# Designing a minibinder against a bacterial GNAT family N-acetyltransferase

The surface our binder covers on this bacterial GNAT family N-acetyltransferase is made of loops, where prolines and aromatic rings lie among charged side chains. The binder lays two helices across them.

Target sequence: MICEIRPTPPDDPVAEDLIAELSAALDDPRQPVASRHGYSVARLVAERVAFFVAWCDGAPAGCAGLARAADYGEVKRMYVRPAFRRRGVAQALLGELAAQARAAALPRLRLETGIWQPEAIALYERAGFSRIGPFGPYREDPFSVYFERPL

Starting binder: GRDRRDRRRRDRRRLLEEIFSILFNILYLVYQAFMDLLERAEESGSISSETARYVRTNFKAMMLALMEQFDRMFESLMRSASRDQ

A model of the two together, with the target as the first chain:
């Protein structure tokens, strides 16, 4: 399988489809609305989040965005379609975000995910992220897990 | 017939999802309200920082255990709602 990571505006139709799929997959009655932190397409555009789509064998397989803060890059909207999972796509996306963050002289990546997302949690742990407390605008929240990876 | 039975199963599942969504949102609100009250009590000097830390730590542990129990109840009820009963 040959994968290419392409910079892609969040309002591109392919990116919008992936983001909508992610939002539907995260719709869990066990996750309180106030603990849901996913960015809409409009917010990704307004905040100029650097966004990427992974293309594998000519098909869009997943996406991720990098929101820049003063001393970290935040991973937003990480998603891999079921047919492309466990094939290195998420690692390729994280590699691209890490390269972008390093080019911007950011010393670390950070992210938030819900506690009811065990596959995402396992992915980030395998990718070298460690659990941390809330960061930036995030508050202590028993339904959220926070992660950091030094660059 | 089958259509009516399938509709009842879907309706039961939706109801359980709605009930547990409300329960988890209430749990979040209770957690936030309690933590806010503890913070205010510590800031006003009504309790010591040591007492605040002790209560906060124990309350967090209790809340996580309660969330786990609600999750187990939800899973059990969702399995039951998938049966034709």
């Amino acid at each position: 399988m040959i994968c290419e990571i392409r910079p892609t505006p969040p309002d591109d139709p392919v990116a919008e489809d992936l983001i909508a799929e992610l939002s539907a997959a995260l719709d869990d009655p066990r996750q309180p609305v106030a603990s849901r932190h996913g960015y809409s397409v409009a917010r990704l555009v307004a905040e100029r989040v650097a966004f990427f789509v992974a293309w594998c064998d000519g098909a869009p397989a997943g996406c991720a965005g990098l929101a820049r803060a003063a001393d970290y890059g935040e991973v937003k909207r990480m998603y891999v379609r079921p047919a492309f999972r466990r094939r290195g796509v998420a690692q390729a996306l994280l590699g691209e975000l890490a390269a972008q963050a390093r080019a911007a002289a950011l010393p670390r990546l950070r992210l938030e995910t819900g506690i009811w997302q065990p596959e995402a949690i396992a992915l980030y742990e395998r990718a070298g992220f460690s659990r941390i407390g809330p960061f930036g605008p995030y508050r202590e929240d028993p339904f959220s897990v926070y992660f950091e990876r030094p660059l | 017939g089958r259509d009516r039975r399938d509709r009842r199963r879907r309706d039961r599942r939706r109801l359980l999802e709605e009930i547990f969504s409300i329960l988890f949102n209430i749990l979040y609100l209770v957690y936030q309200a309690f933590m806010d009250l503890l913070e205010r009590a510590e800031e006003s000097g009504s309790i010591s920082s040591e007492t605040a830390r002790y209560v906060r730590t124990n309350f967090k542990a209790m809340m996580l255990a309660l969330m786990e129990q609600f999750d187990r109840m939800f899973e059990s009820l969702m399995r039951s709602a998938s049966r034709d009963q």

All structures and outcomes here are computed, by comparing predicted interfaces, and none is measured.

One target loop runs from Pro29 to Ser35, another carries Ile115 and Trp116, and a third runs from Arg139 to Phe143. Each step makes substitutions in the baseline, the best binder so far, and is judged against it.

## Around target Arg30 and Phe143

Q: Would F24Q with F74Y be a gain or a loss for binding?

A: A large predicted loss. Binder Phe24, on helix 1, rests against target Arg30, Trp116 and Phe143, while binder Phe74, on helix 2, covers target Pro29 and Arg30. With both made more polar, the binder cannot be placed reliably, so its new contacts are unknown.

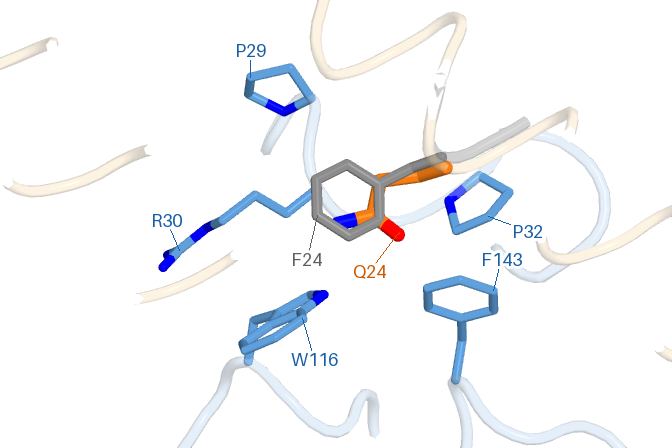
F24Q near target Pro29, Arg30, Trp116 and Phe143, with the old side chain gray, the new one orange and target residues blue. Dashes in these pictures mark polar contacts in a single prediction; the text counts only contacts that most of the models share.

Q: Will the target be bound less tightly after F24Y with F74Y?

A: Yes, less tightly, by prediction. Both tyrosines keep their partners, and binder Tyr28 and Asp36 even gain contacts with target Ser35 and Arg139, respectively. Burying hydroxyl groups may carry a cost. Since only position 24 differs from the previous step, tyrosine appears to suit it better than glutamine.

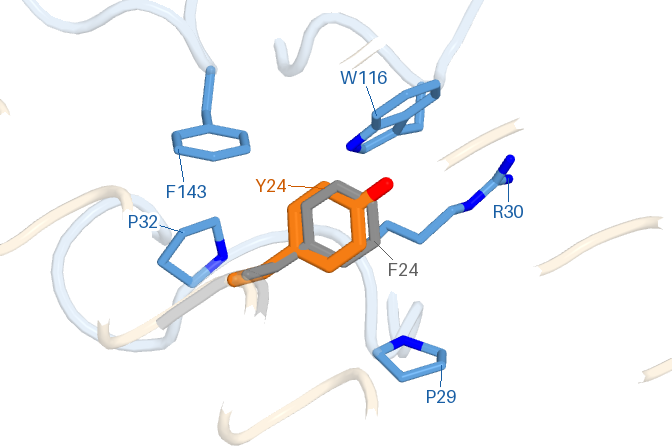
F24Y beside target Arg30, Trp116 and Phe143.

Q: Is L27F with D71E favourable or unfavourable for binding?

A: Unfavourable, as modelled. Binder Leu27 only grazes target Phe143, whereas phenylalanine lies against both it and Pro142. Binder Glu71 keeps the aspartate's salt bridge to target Arg30 and its contact with Trp116. These contacts do not explain the loss.

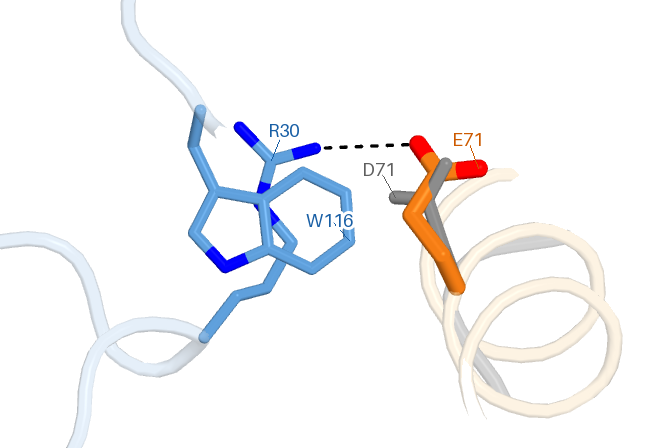
D71E beside target Arg30 and Trp116.

## Along target Glu140 to Pro142

Q: Would S21R with Y28R bring a gain or a loss?

A: A computed loss. Binder Arg28 keeps much of the tyrosine's packing, hydrogen-bonds to target Ala34 and Ser35, and pairs with target Asp141. Binder Arg21 still touches target Pro29 and pairs with target Asp27, but approaches the like charge of target Arg36. Binder Asn25 also slips off target Pro32. Repulsion and the cost of burying charges may outweigh the new salt bridges.

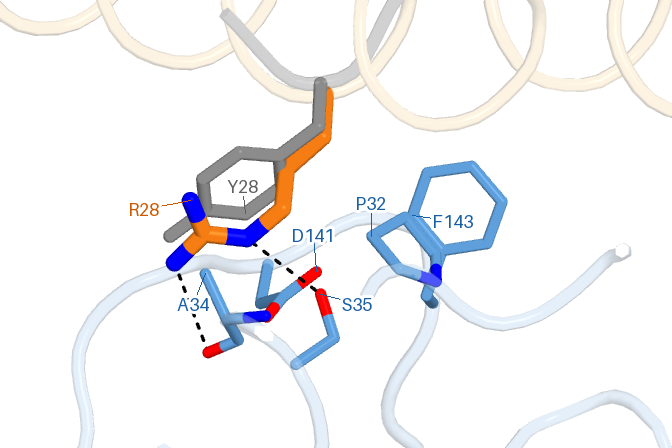
Y28R among target Pro32, Ala34, Ser35, Asp141 and Phe143.

Q: Will the target be held less tightly after K60F with E75M?

A: No, more tightly, the prediction says, and this becomes the baseline. Helix 2 gives up two salt bridges, Lys60 to target Glu140 and Glu75 to target Arg30. Binder Met75 only brushes that arginine, but Phe60 lies along target Glu140, Asp141 and Pro142. Binder Tyr28 gains contact with target Ser35 and a hydrogen bond to Asp141, while binder Tyr31 replaces Gln32 in bonding to the target Glu140 backbone. A ring against this loop plausibly helps, though the two substitutions are not separated here.

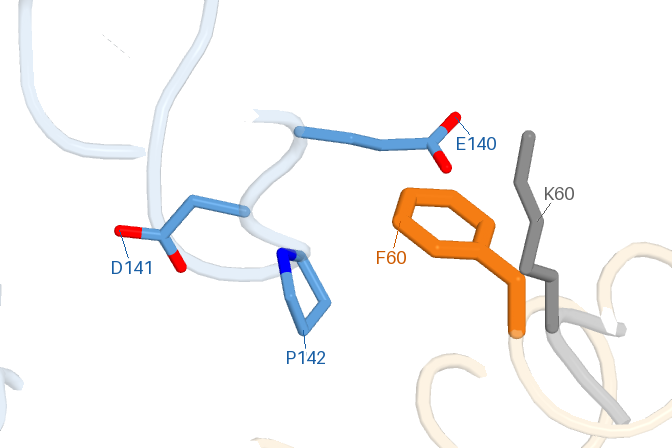
K60F beside target Glu140, Asp141 and Pro142.

## Between target Pro29 and Trp116

Q: With Phe60 and Met75 carried forward, is F24E with Y28I favourable or unfavourable?

A: Strongly unfavourable in the prediction, which finds no dependable placement for the binder. In the baseline, Phe24 meets the target's aromatic rings, and Tyr28 spans two target loops, from Pro32 to Asp141. Putting a charge in that greasy patch while shortening the spanning residue probably removes too much support.

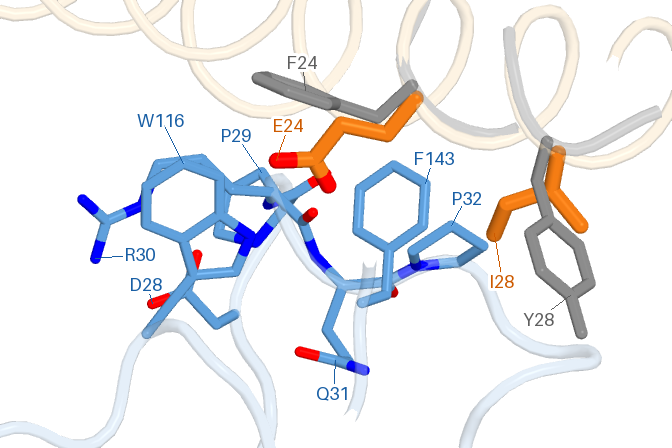
Y28I and F24E, laid onto the earlier design's pose, near target Arg30, Pro32, Trp116 and Phe143.

Q: Would F24Y with F74V be a gain or a loss?

A: A large loss is predicted. Binder Tyr24 retains the phenylalanine's partners, but Val74 loses hold of target Pro29 and Arg30. Valine seems too short for the gap, although the hydroxyl at position 24 may contribute.

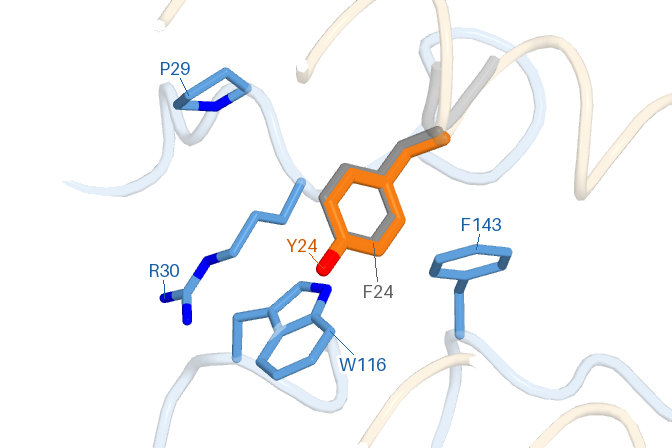
F24Y with target Pro29, Arg30, Trp116 and Phe143.

Q: Will binding be weaker after F24V with F74Y?

A: Yes, much weaker, as computed. Binder Val24 keeps target Arg30 and Phe143 and picks up target Gln31 and Pro32, but leaves Trp116. Binder Tyr74 touches what phenylalanine did. Every pair containing F74Y has lost so far, which casts suspicion on that hydroxyl without isolating it.

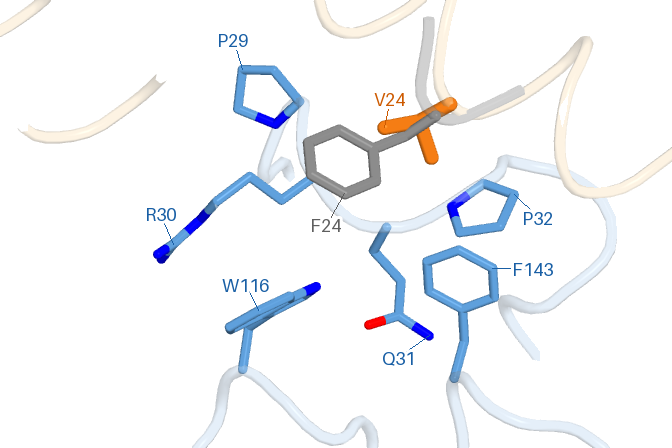
F24V among target Arg30, Gln31, Pro32, Trp116 and Phe143.

## Helix 1 at target Val33 and Arg139

Q: Is N25P with E39D favourable or unfavourable?

A: Very unfavourable, by prediction. Binder Asn25 touches target Pro32 and hydrogen-bonds to the Val33 backbone; proline loses the bond and most of the contact. The shorter Asp39 drops binder Glu39's salt bridge to target Arg139, and binder Tyr28 and Tyr31 lose their hydrogen bonds too. Proline lacks a backbone NH and may distort the helix.

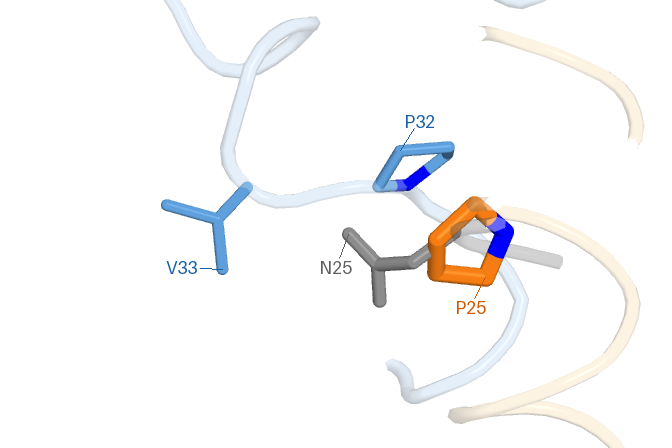
N25P beside target Pro32 and Val33.

Q: Would N25D with E39V be a gain or a loss?

A: Neither one: predicted binding is about the same, and the baseline stays. Binder Asp25 leaves target Pro32 but keeps the bond to Val33, while binder Val39 gives up the salt bridge. That bridge therefore looks dispensable, which points toward proline as the previous step's problem.

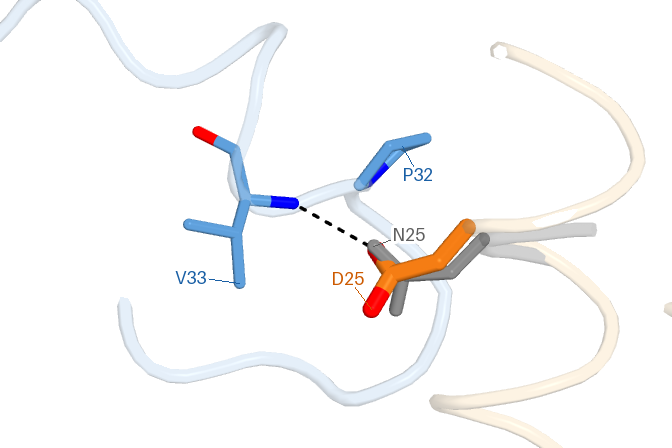
N25D beside target Pro32 and Val33.

## Both helices over target Pro142 and Phe143

Q: Will the target be bound less tightly after F24V with M67I?

A: No, about equally tightly, as modelled, and the pair is not kept. Binder Val24 again trades target Trp116 for Pro32. Binder Ile67 loses methionine's contact with target Ile115 but still covers Trp116, Pro142 and Phe143. A ring at position 24 is apparently not essential in this combination.

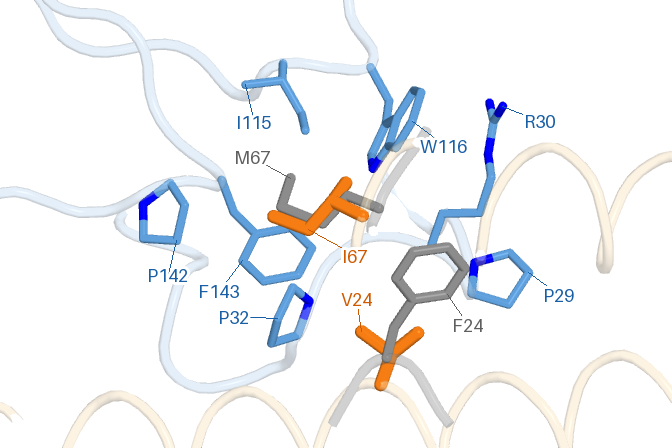
F24V and M67I among target Arg30, Pro32, Trp116, Pro142 and Phe143.

Q: Is Y28M with M63T favourable or unfavourable?

A: Neither; the prediction looks neutral, and the baseline stands. Binder Met28 keeps target Pro32, Asp141 and Phe143, giving up Ala34, Ser35 and the tyrosine's hydrogen bond. Binder Thr63 meets target Pro142 as methionine did. The remaining packing seems sufficient.

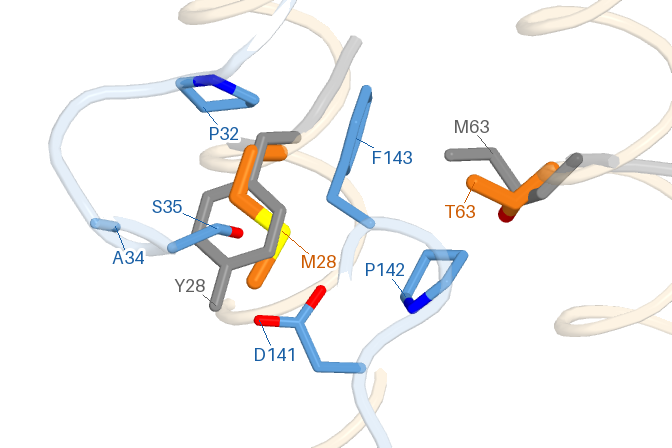
Y28M and M63T with target Pro32, Asp141, Pro142 and Phe143.

Q: Would F24L with M67A mean a gain or a loss?

A: A predicted loss. Binder Leu24 exchanges target Trp116 for Gln31 and Pro32, and binder Ala67 reaches only target Phe143. Binder Met63 and Asp71 gain some packing, while Tyr31 loses its hydrogen bond. Unlike the valine and isoleucine pair, neither new residue covers target Trp116, which may explain the difference.

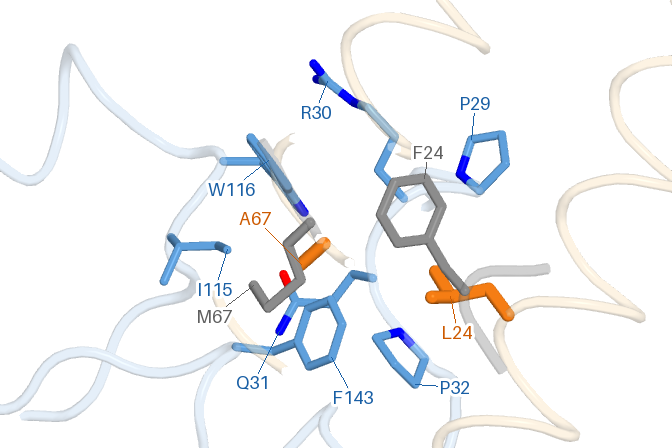
F24L and M67A among target Arg30, Pro32, Ile115, Trp116 and Phe143.

## Across the target's Pro29 and Arg139 loops

Q: Will the target be held less tightly after L27N with E39K?

A: Yes, far less tightly, by computation. Binder Asn27 loses leucine's light touch on target Phe143, binder Lys39 loses the bridge to target Arg139, and binder Met67 leaves target Ile115. Since losing that bridge was tolerated earlier, the cause may be a positive charge near the arginine, or asparagine unsettling helix 1.

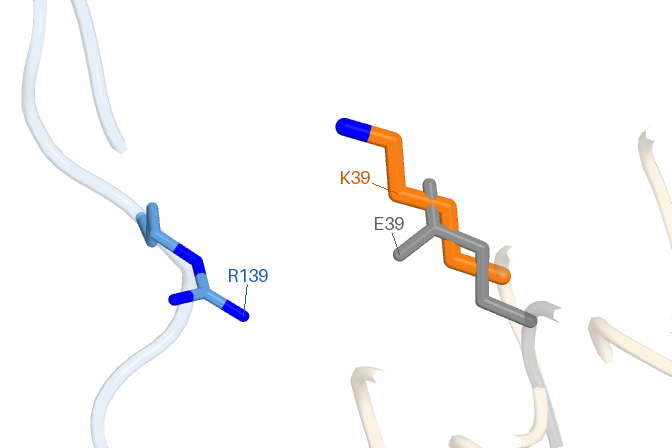
E39K near target Arg139.

Q: Is N25F with F60K favourable or unfavourable?

A: It is predicted to be unfavourable. Binder Phe25 cannot hydrogen-bond to target Val33 and hardly reaches Pro32. Binder Lys60 regains its salt bridge to target Glu140 but uncovers Asp141 and Pro142, and nearby hydrogen bonds largely revert to their starting arrangement. Either substitution could be responsible.

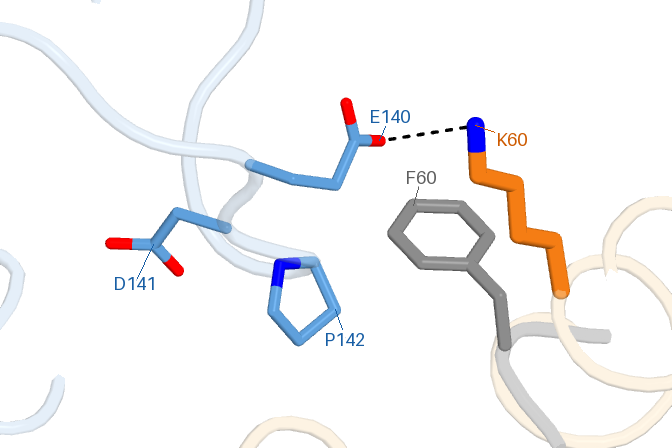
F60K beside target Glu140, Asp141 and Pro142.

Q: Would F24M with M67R be a gain or a loss?

A: A large computed loss. Binder Met24 keeps target Arg30 and Phe143 but misses Trp116. Binder Arg67 retains most of methionine's partners, swapping its packing against target Pro142 for a bond to that residue's backbone. This probably repays little of the cost of placing a charge among hydrophobic groups.

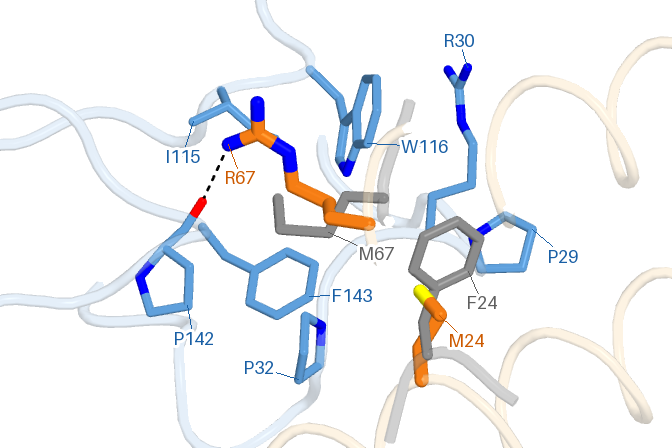
M67R and F24M among target Arg30, Ile115, Trp116, Pro142 and Phe143.

Q: Will binding be looser after F20Y with S21A?

A: Yes, looser binding is expected. Binder position 20 still skims target Pro29, and Ala21 rests against it as serine did. Farther along, binder Tyr28 loses its hydrogen bond to target Asp141, but the local contacts offer no clear explanation.

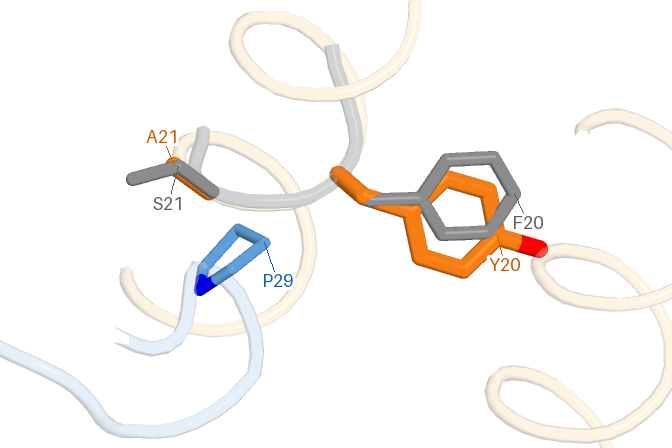
S21A and F20Y beside target Pro29.

Q: Is Y28H with Q32R favourable or unfavourable?

A: Favourable, as predicted, and both substitutions are kept. Binder His28 preserves the packing against target Pro32, Ala34 and Phe143, and hydrogen-bonds to Ser35 as well as Asp141. Where binder Gln32 had no lasting contact, arginine bonds to the target Glu140 backbone and pairs with Asp141. It also lies against target Arg139 despite their like charges, and binder Met67 loses target Ile115. The richer polar network plausibly outweighs these costs, though neither substitution can take the credit alone.

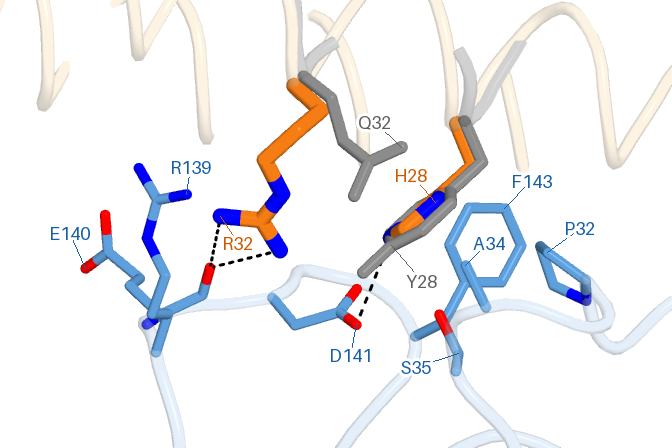
Y28H and Q32R among target Pro32, Ser35, Arg139, Glu140 and Asp141.

## The whole interface

The best design carries Y28H, Q32R, K60F and E75M. It is predicted to bind far better than the starting binder, with a confidently modelled interface.

Final binder: GRDRRDRRRRDRRRLLEEIFSILFNILHLVYRAFMDLLERAEESGSISSETARYVRTNFFAMMLALMEQFDRMFMSLMRSASRDQ

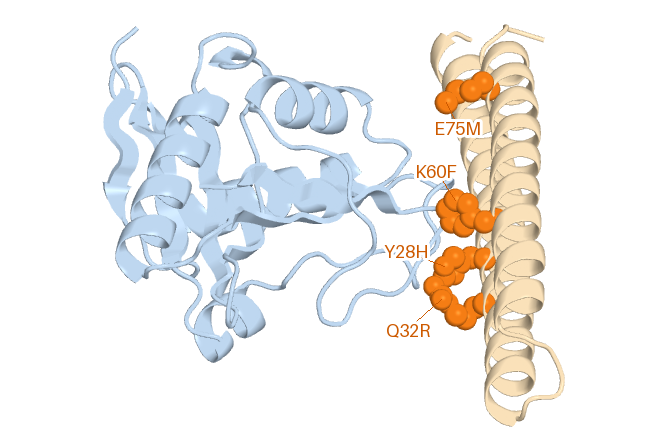
The final complex, with the target pale blue, the binder pale orange and side chains that differ from the start as orange spheres.

What does this target want from a binder? The predictions favour a hydrophobic centre: binder Phe24 and Met67 over target Trp116 and Phe143, and binder Phe74 over target Pro29 and Arg30, with binder Asp71 pairing with that arginine. Valine at 24 is tolerated alongside isoleucine at 67.

Around that centre, they favour binder Phe60 against the target's Glu140 to Pro142 stretch, accompanied by binder Met75. They also favour a small hydrogen-bonding residue at binder position 25 for the target Val33 backbone, and binder His28 with Arg32 converging on target Asp141.

Because substitutions came in pairs, the warnings are inferences. The predictions argue against polar or charged residues at binder position 24, alanine or arginine at 67, tyrosine or valine at 74, proline at 25, and asparagine at 27 combined with lysine at 39. They favour preserving the packing across these loops over simply adding salt bridges.